Client: The target is a STAS-like domain-containing protein from Legionella, possibly just one domain of it: MTSFKINLKDMIASEPSRASAVNIRKEILNLLKVYDTVQLDLKNVNFTPSVADEIIGVLATELGAVIFKQKIHLINVSESQKALMSHVVARRLINSEKSFHKL

My starting nanobody, numbered sequentially along the chain, is: DVQLVESGGGLVQPGGSLRLSCAYSGSNFVLRTVDWYRQAPGKERELVAGIRIMFFGDADSTNYADSVKGRFTISRDSAKNTVYLQMNSLKPEDTAVYYCNARAFSGTRLYDYWGQGTQVTVSS

Predicted complex (target, then binder):
């Protein structure tokens, strides 16, 4: 079993924007083509809700809830970050179900 | 899939206590909520108490119907995959079949699961 650790602070150090959030999510997905798991180190990372949604929320819909929980490991995460991440995941997965019938 | 088995129902005198258990098992799911509902004869099924589980972390939030606040306590033992409903100060109007309901994510969808129910009868 192989794992890759991402220091999220280093990847968004200059500017935490939607564009950088999309790039981070794409990098995580690319790493999962090679590694079994990806560890996201959230030490000293301050997300806006929109950035958290673009990285974590969208990633959950792309992987699905079970695979996301198996392959994406959050480390060094505060209680407030857990609450935010839980919120964006739940919102995306609930909304994804509702949106299924509108194509 | 999630399977739910309720237990702990029975006959009890007014003022008595019972503890219901909802054991959940299965694979490929992430729990979102576990709720207790009840249905008395000729009445619609009503929410009694519920737990909402955070996707990350250990903090659960609980809610209760007004009619049971202060008398009933819902709790979860995640090591045993079981949710409990402690029912104290039981009244005849608490007589019903009690059902466990779980909502769980699998893939990108939220699914409902129901147990078979357990009878609670409060009578002299």
């Amino acid at each position: 079993m192989t794992s890759f650790k991402i220091n999220l602070k280093d990847m968004i150090a200059s500017e935490p924007s939607r564009a950088s959030a999309v790039n981070i999510r794409k990098e995580i997905l690319n790493l999962l083509k090679v590694y079994d798991t990806v560890q996201l180190d959230l030490k000293n990372v301050n997300f806006t809700p929109s950035v958290a949604d673009e990285i974590i929320g969208v990633l959950a819909t792309e992987l699905g809830a079970v695979i996301f929980k198996q392959k994406i490991h959050l480390i060094n995460v505060s209680e407030s970050q857990k609450a935010l991440m839980s919120h964006v995941v739940a919102r995306r997965l609930i909304n994804s179900e509702k949106s299924f019938h509108k194509l | 899939d999630v399977q739910l088995v309720e237990s702990g129902g029975g006959l009890v005198q007014p003022g008595g206590s019972l503890r219901l258990s909802c054991a959940y098992s299965g694979s490929n799911f992430v729990l979102r909520t576990v709720d207790w509902y009840r249905q008395a004869p000729g009445k619609e099924r009503e929410l009694v108490a519920g737990i909402r589980i955070m996707f990350f972390g250990d903090a659960d939030s609980t809610n209760y119907a007004d009619s049971v606040k202060g008398r009933f306590t819902i709790s979860r033992d995640s090591a045993k995959n079981t949710v409990y409903l402690q029912m104290n100060s039981l009244k005849p109007e608490d007589t019903a079949v009690y059902y466990c309901n779980a909502r769980a994510f699998s893939g990108t969808r939220l699914y409902d699961y129901w147990g078979q129910g357990t009878q609670v009868t409060v009578s002299s």

Consultant: All structures and binding effects here are computed predictions, not laboratory measurements.

Client: Would V30→I + F55→V + G57→W make the binder better?

Consultant: Probably not; it looks far worse, so the starting design stays. Its V30, in CDR1, rests against the target's A65, V66 and K69. In CDR2, F55 covers the target's A65, F68, K69, S86 and V89, while G57 grazes K82. The mutant has no reliable docked structure. Losing a broad aromatic ring or adding bulk at a glycine could each be responsible.

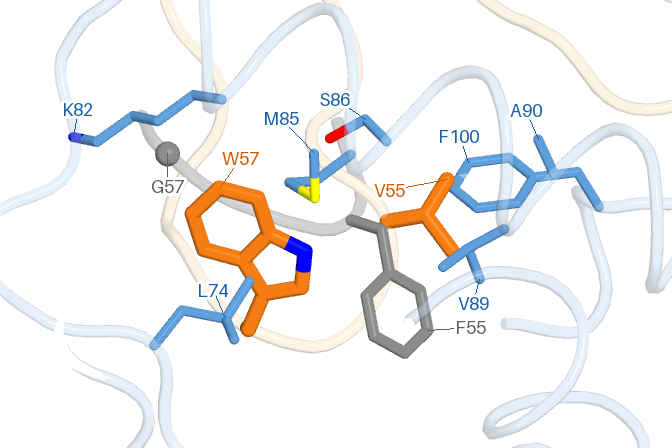
F55→V and G57→W near the target's K82, M85, S86 and V89, with old side chains gray, new ones orange and target residues blue. Only one of the repeated predictions is pictured each time, with dashes for its possible hydrogen bonds; some don't hold up in repeat predictions, and the text doesn't count them.

Client: Does the R32→Y mutant still hold onto the target as well as before?

Consultant: Yes, and it is predicted to hold better, making it the running best. R32, in CDR1, only brushes the target's A90 and I94, whereas tyrosine settles against I94. An aromatic ring plausibly suits this nonpolar helix surface better than a charged group, even though the binder's F105 loses its contact with A90.

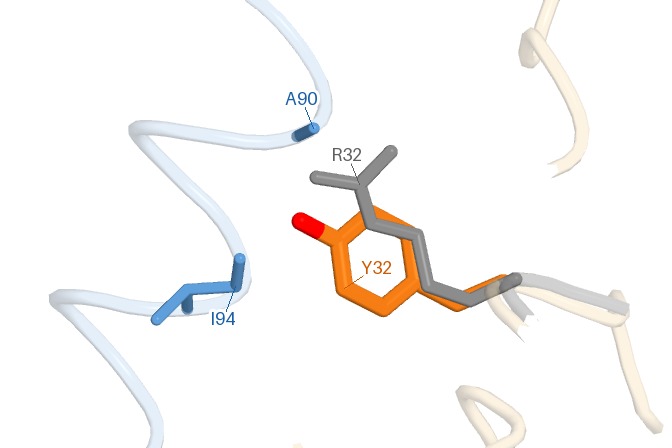
R32→Y beside the target's A90 and I94.

Client: Would ordering G57→K give me a better binder than I have now?

Consultant: No, a much worse one is expected, and no convincing complex emerges. G57 lies at the edge of the target's K82, so lysine could bring like charges together. Since the tryptophan-containing mutant also fares badly, the broader inference is that this position has little room or needs glycine's backbone freedom.

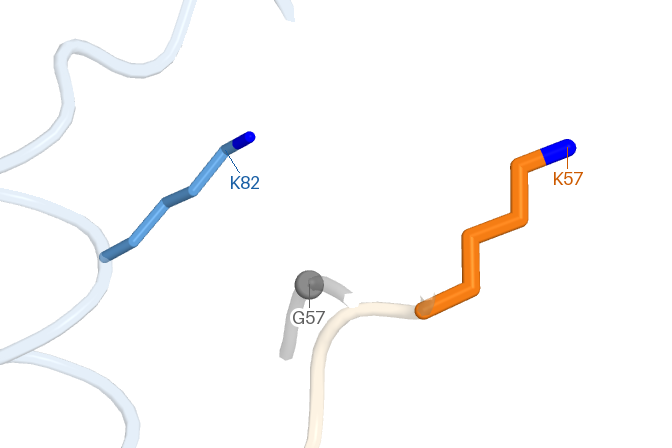
G57→K beside the target's K82.

Client: Rank V30→I + Y32→E + R109→L against the running best: which binds more strongly?

Consultant: The running best, by a wide predicted margin. The mutations alter V30's fit against the target's A65, V66 and K69, replace the ring on I94 with an acid, and remove a CDR3 arginine that skims E97 and H101. The mutant cannot be placed with confidence. A charge beside I94 is a reasonable suspect, but it isn't tested alone.

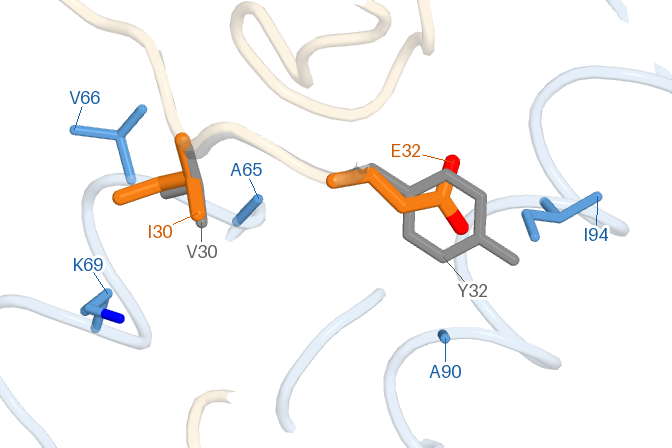
V30→I and Y32→E, laid onto the earlier design's pose, near the target's A65, V66, K69, A90 and I94.

Client: Rate M54→D + F56→Y + G107→E as positive, negative or null for affinity.

Consultant: Strongly negative, most likely, with no dependable binding geometry. In the running best, CDR2's M54 lies on the target's A83 and S86, and F56 nestles among F68, L74, K82 and M85. G107, in CDR3, makes a backbone-to-backbone hydrogen bond with the target's A65. Charges and a hydroxyl may be costly to bury at such close contacts, though their effects cannot be separated.

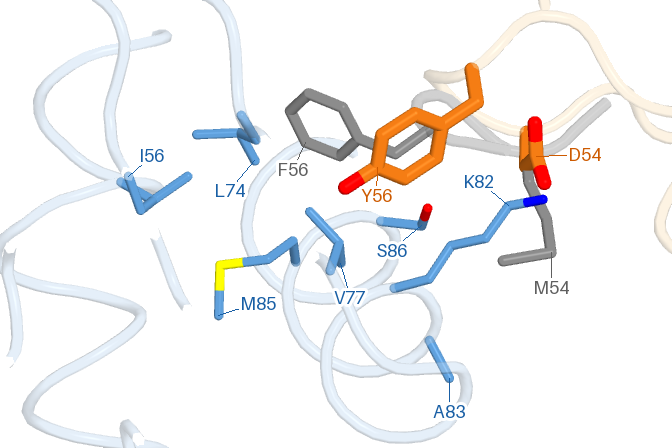
F56→Y and M54→D near the target's I56, L74, K82, A83, M85 and S86.

Client: Report the expected binding outcome of D58→G relative to the running best.

Consultant: Likely improved, so it joins Y32 in the running best. D58, in CDR2, has no lasting contact, and glycine only grazes the target's E79 and K82. The gains appear elsewhere: the binder's F56 reaches the target's V89, and F105 regains A90. Glycine may let the loop seat more comfortably, or it may help to remove an acid near E79.

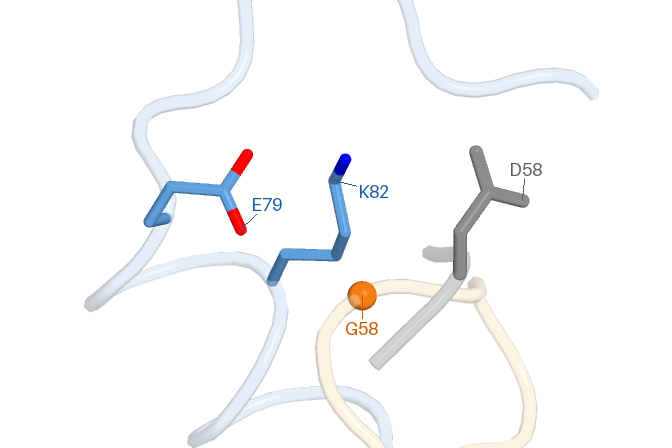
D58→G near the target's E79 and K82.

Client: Would G58→D + G107→S + D112→N make the binder better?

Consultant: Probably not; it looks much worse. Serine keeps the backbone bond to the target's A65, and neither D58 nor N112 engages the target steadily. The binder's L110 picks up E97, but F55 loses a backbone hydrogen bond to K69, and F56 slips off the target's I56 and V89. Undoing the favorable G58 probably contributes, and serine may add to the cost.

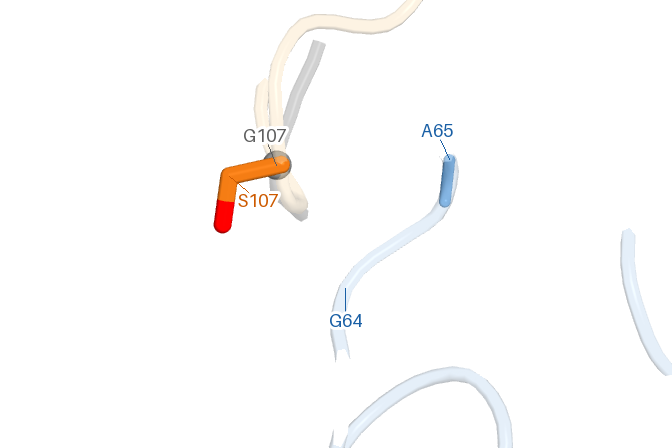
G107→S beside the target's G64 and A65.

Client: Does the F56→L mutant hold onto the target as well as before?

Consultant: No, it is predicted to hold less well. F56 fills a largely hydrophobic pocket formed by the target's I56, F68, L74, K82, M85, S86 and V89. Leucine retains only M85 and S86, including the backbone hydrogen bond to S86, while the neighboring F55 loses its own bond to that serine. Being nonpolar seems insufficient without the ring's reach.

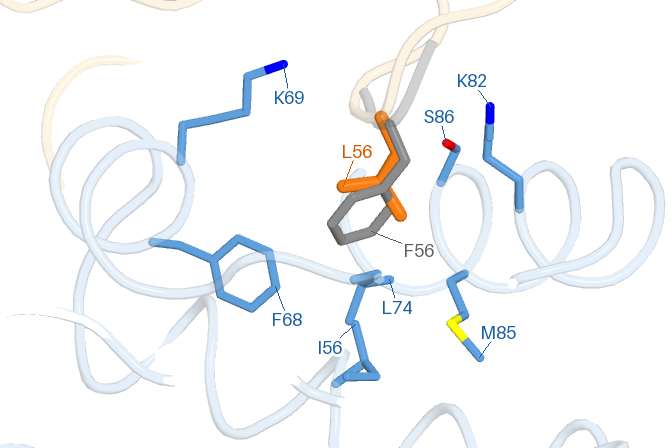
F56→L among the target's I56, F68, L74, M85 and S86.

Client: Would ordering G107→V give me a better binder?

Consultant: No, the prediction is a far worse binder. The backbone bond to the target's A65 survives, and the visible loss is the binder's F105 leaving A90, which hardly explains so large a drop. With glutamate and serine here also appearing in poor mutants, I infer that this close backbone approach favors glycine's small size or flexibility.

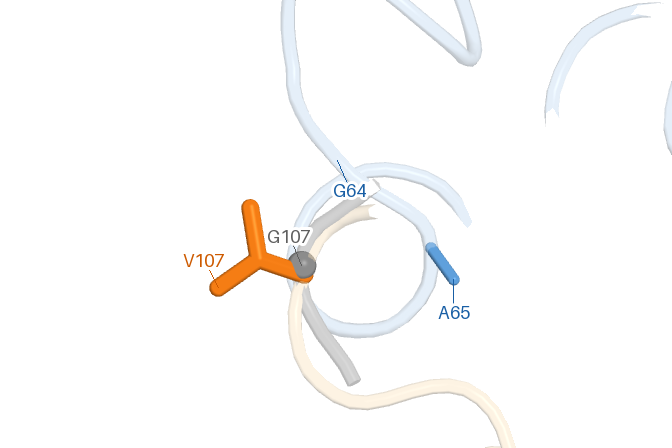
G107→V beside the target's G64 and A65.

Client: Rank F29→L + F55→W + G58→R against the running best.

Consultant: The running best is predicted to bind far more strongly. Position 29, in CDR1, trades a faint touch on the target's V66 for one on K69. W55 keeps phenylalanine's packing partners and adds L93, and R58 leans on K82 and A83. However, position 55 loses its backbone bond to K69, M54 leaves S86, and F56 loses both the target's I56 and its bond to S86. The added bulk may displace CDR2, so that new contacts come at the expense of more valuable ones.

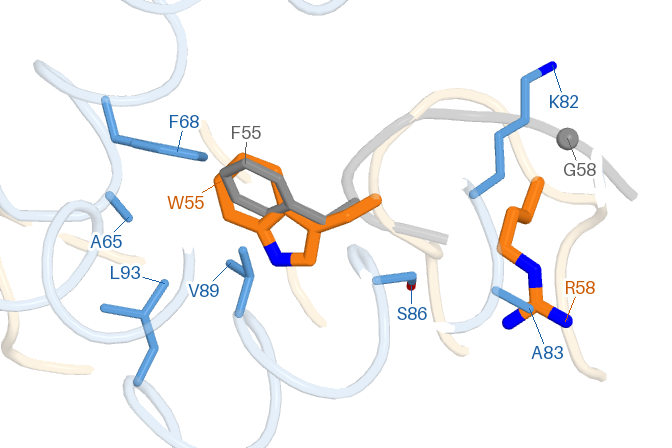
F55→W and G58→R near the target's F68, K82, A83, S86, V89 and L93.

Client: How would you rate N28→D + R52→K + L110→I for affinity?

Consultant: Positive, most likely, and all three mutations carry into the running best. Position 28, in CDR1, skims the target's V66 before and after, while position 52, in CDR2, makes no steady contact either way. In CDR3, I110 packs against the target's I94, which leucine only brushes, although the binder's T108 loses L93. Isoleucine's branching may fit that hydrophobic spot better, but the credit belongs to the combination.

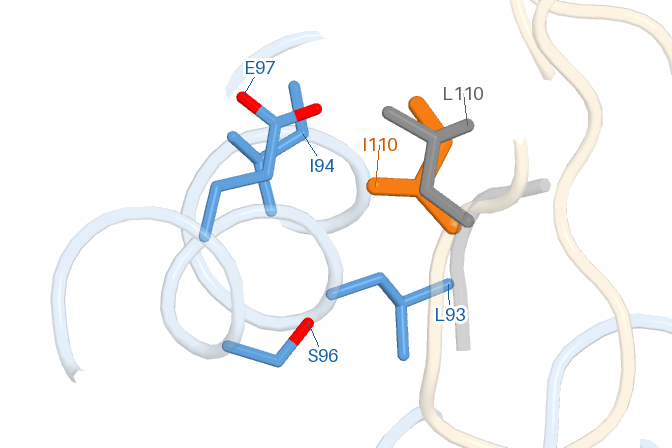
L110→I near the target's L93, I94, S96 and E97.

Client: What is the expected outcome of Y32→L + R103→K + I110→L?

Consultant: Binding is likely much impaired relative to the running best. Y32 by now spans the target's A90 and I94, and leucine keeps only I94. L110 shifts from I94 to E97, while position 103, in CDR3, still has no steady partner. The binder's F105 also loses A90, and both F55's packing and G107's backbone bond with A65 disappear. Weaker packing around I94 may loosen the wider interface, though no single mutation can be blamed.

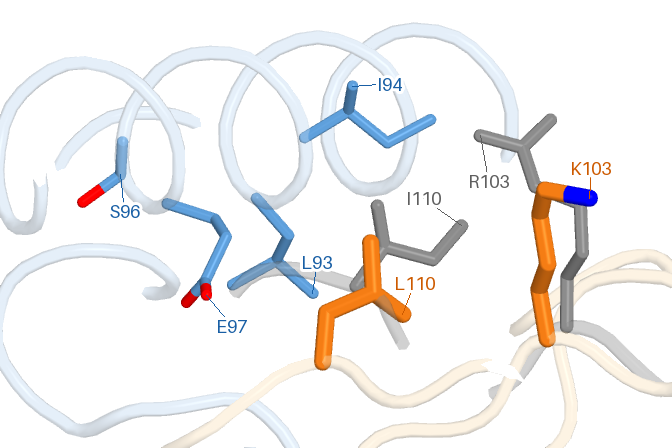
I110→L and R103→K, shown with the target's L93, I94, S96 and E97.

Client: Would F56→D make the binder better?

Consultant: Probably not; it looks far worse, and no trustworthy complex forms. Aspartate would put a short, charged side chain where the ring meets the target's I56, F68, L74, M85 and V89. It presumably leaves the pocket underfilled, as leucine seems to, and adds the cost of stripping water from a charge.

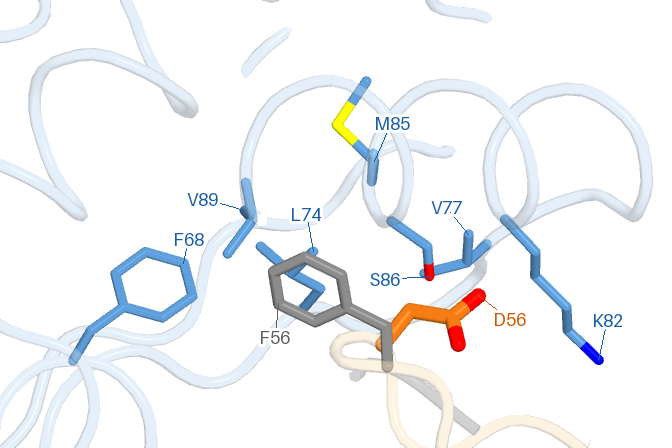
F56→D among the target's F68, L74, M85, S86 and V89.

Client: Does Y32→K + M54→G + F55→I hold onto the target as well as before?

Consultant: No, its predicted hold is much weaker, and its position on the target is uncertain. The mutations put a charge by the target's A90 and I94, remove the side chain resting on S86, and shrink the ring covering F68 and V89. Each could sacrifice packing, but their shares are unknown.

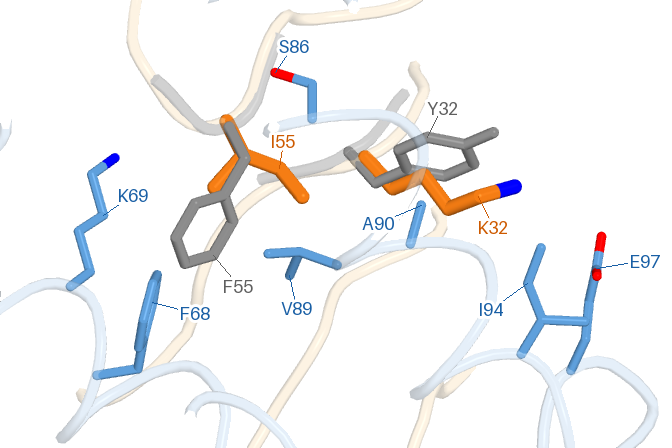
F55→I and Y32→K near the target's F68, K69, S86, V89, A90 and I94.

Client: Would ordering F55→N give me a better binder?

Consultant: No, expect a far worse one, with no credible docking. F55 bridges target helices, touching A65, F68 and K69 on one side and S86 and V89 on the other, with backbone hydrogen bonds to K69 and S86. A small polar amide probably cannot replace that broad nonpolar surface.

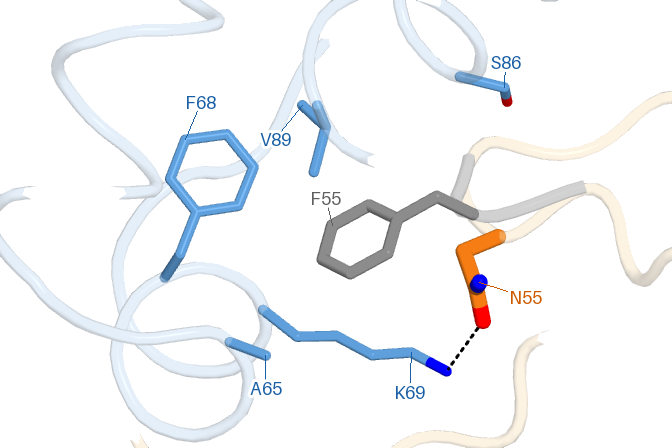
F55→N among the target's A65, F68, K69, S86 and V89.

Client: Rank F55→E against the running best.

Consultant: The running best appears far stronger, and the mutant has no well-defined bound arrangement. Glutamate might in principle pair with the target's K69, but it would also face A65, F68 and V89. Together with the other replacements here, this suggests that the site wants phenylalanine's particular size and nonpolar shape.

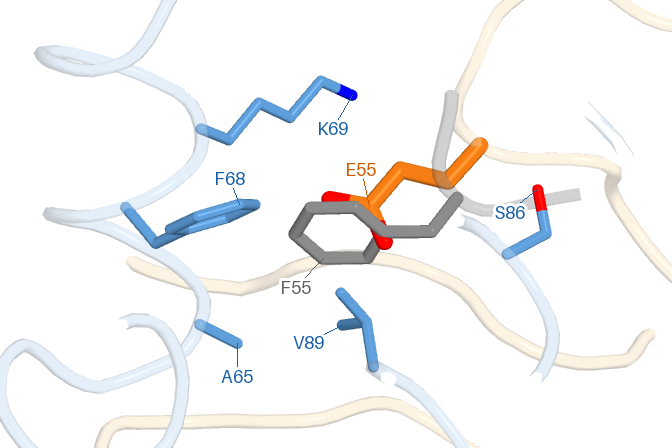
F55→E among the target's A65, F68, K69, S86 and V89.

Client: Which design comes out best overall?

Consultant: The one carrying N28→D + R32→Y + R52→K + D58→G + L110→I. It is predicted to bind far better than the starting design, with a confidently modelled interface.

Its sequence is: DVQLVESGGGLVQPGGSLRLSCAYSGSDFVLYTVDWYRQAPGKERELVAGIKIMFFGGADSTNYADSVKGRFTISRDSAKNTVYLQMNSLKPEDTAVYYCNARAFSGTRIYDYWGQGTQVTVSS

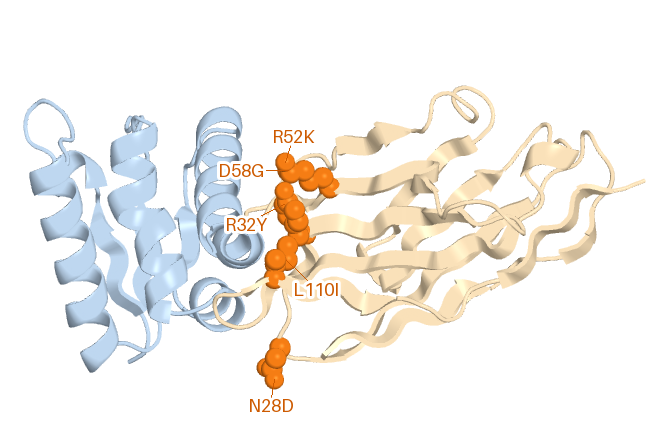
The whole final complex, with the target pale blue, the binder pale orange and side chains that differ from the start as orange spheres.

Client: What does this target want from a binder?

Consultant: The predictions favor shape-matched nonpolar contacts on a mostly helical surface. At the center are the binder's F55, spanning the target's A65, F68, K69, S86 and V89, and F56, filling the pocket by the target's I56, F68, L74 and M85. Both make backbone hydrogen bonds, and both do best as phenylalanine among the residues tried.

Around the target's A90, L93 and I94, the predictions favor an aromatic Y32 alongside the binder's F105 and, less certainly, I110. The binder's V30, M54 and T108 add flanking contacts, though none is tested alone. Glycine is preferred at binder positions 57, 58 and 107, the last bonding backbone to backbone with the target's A65.

They argue against polar, charged or smaller replacements for the central rings, charge at position 32, side chains at those glycines, and bulk that gains new contacts while disturbing the fit of CDR2.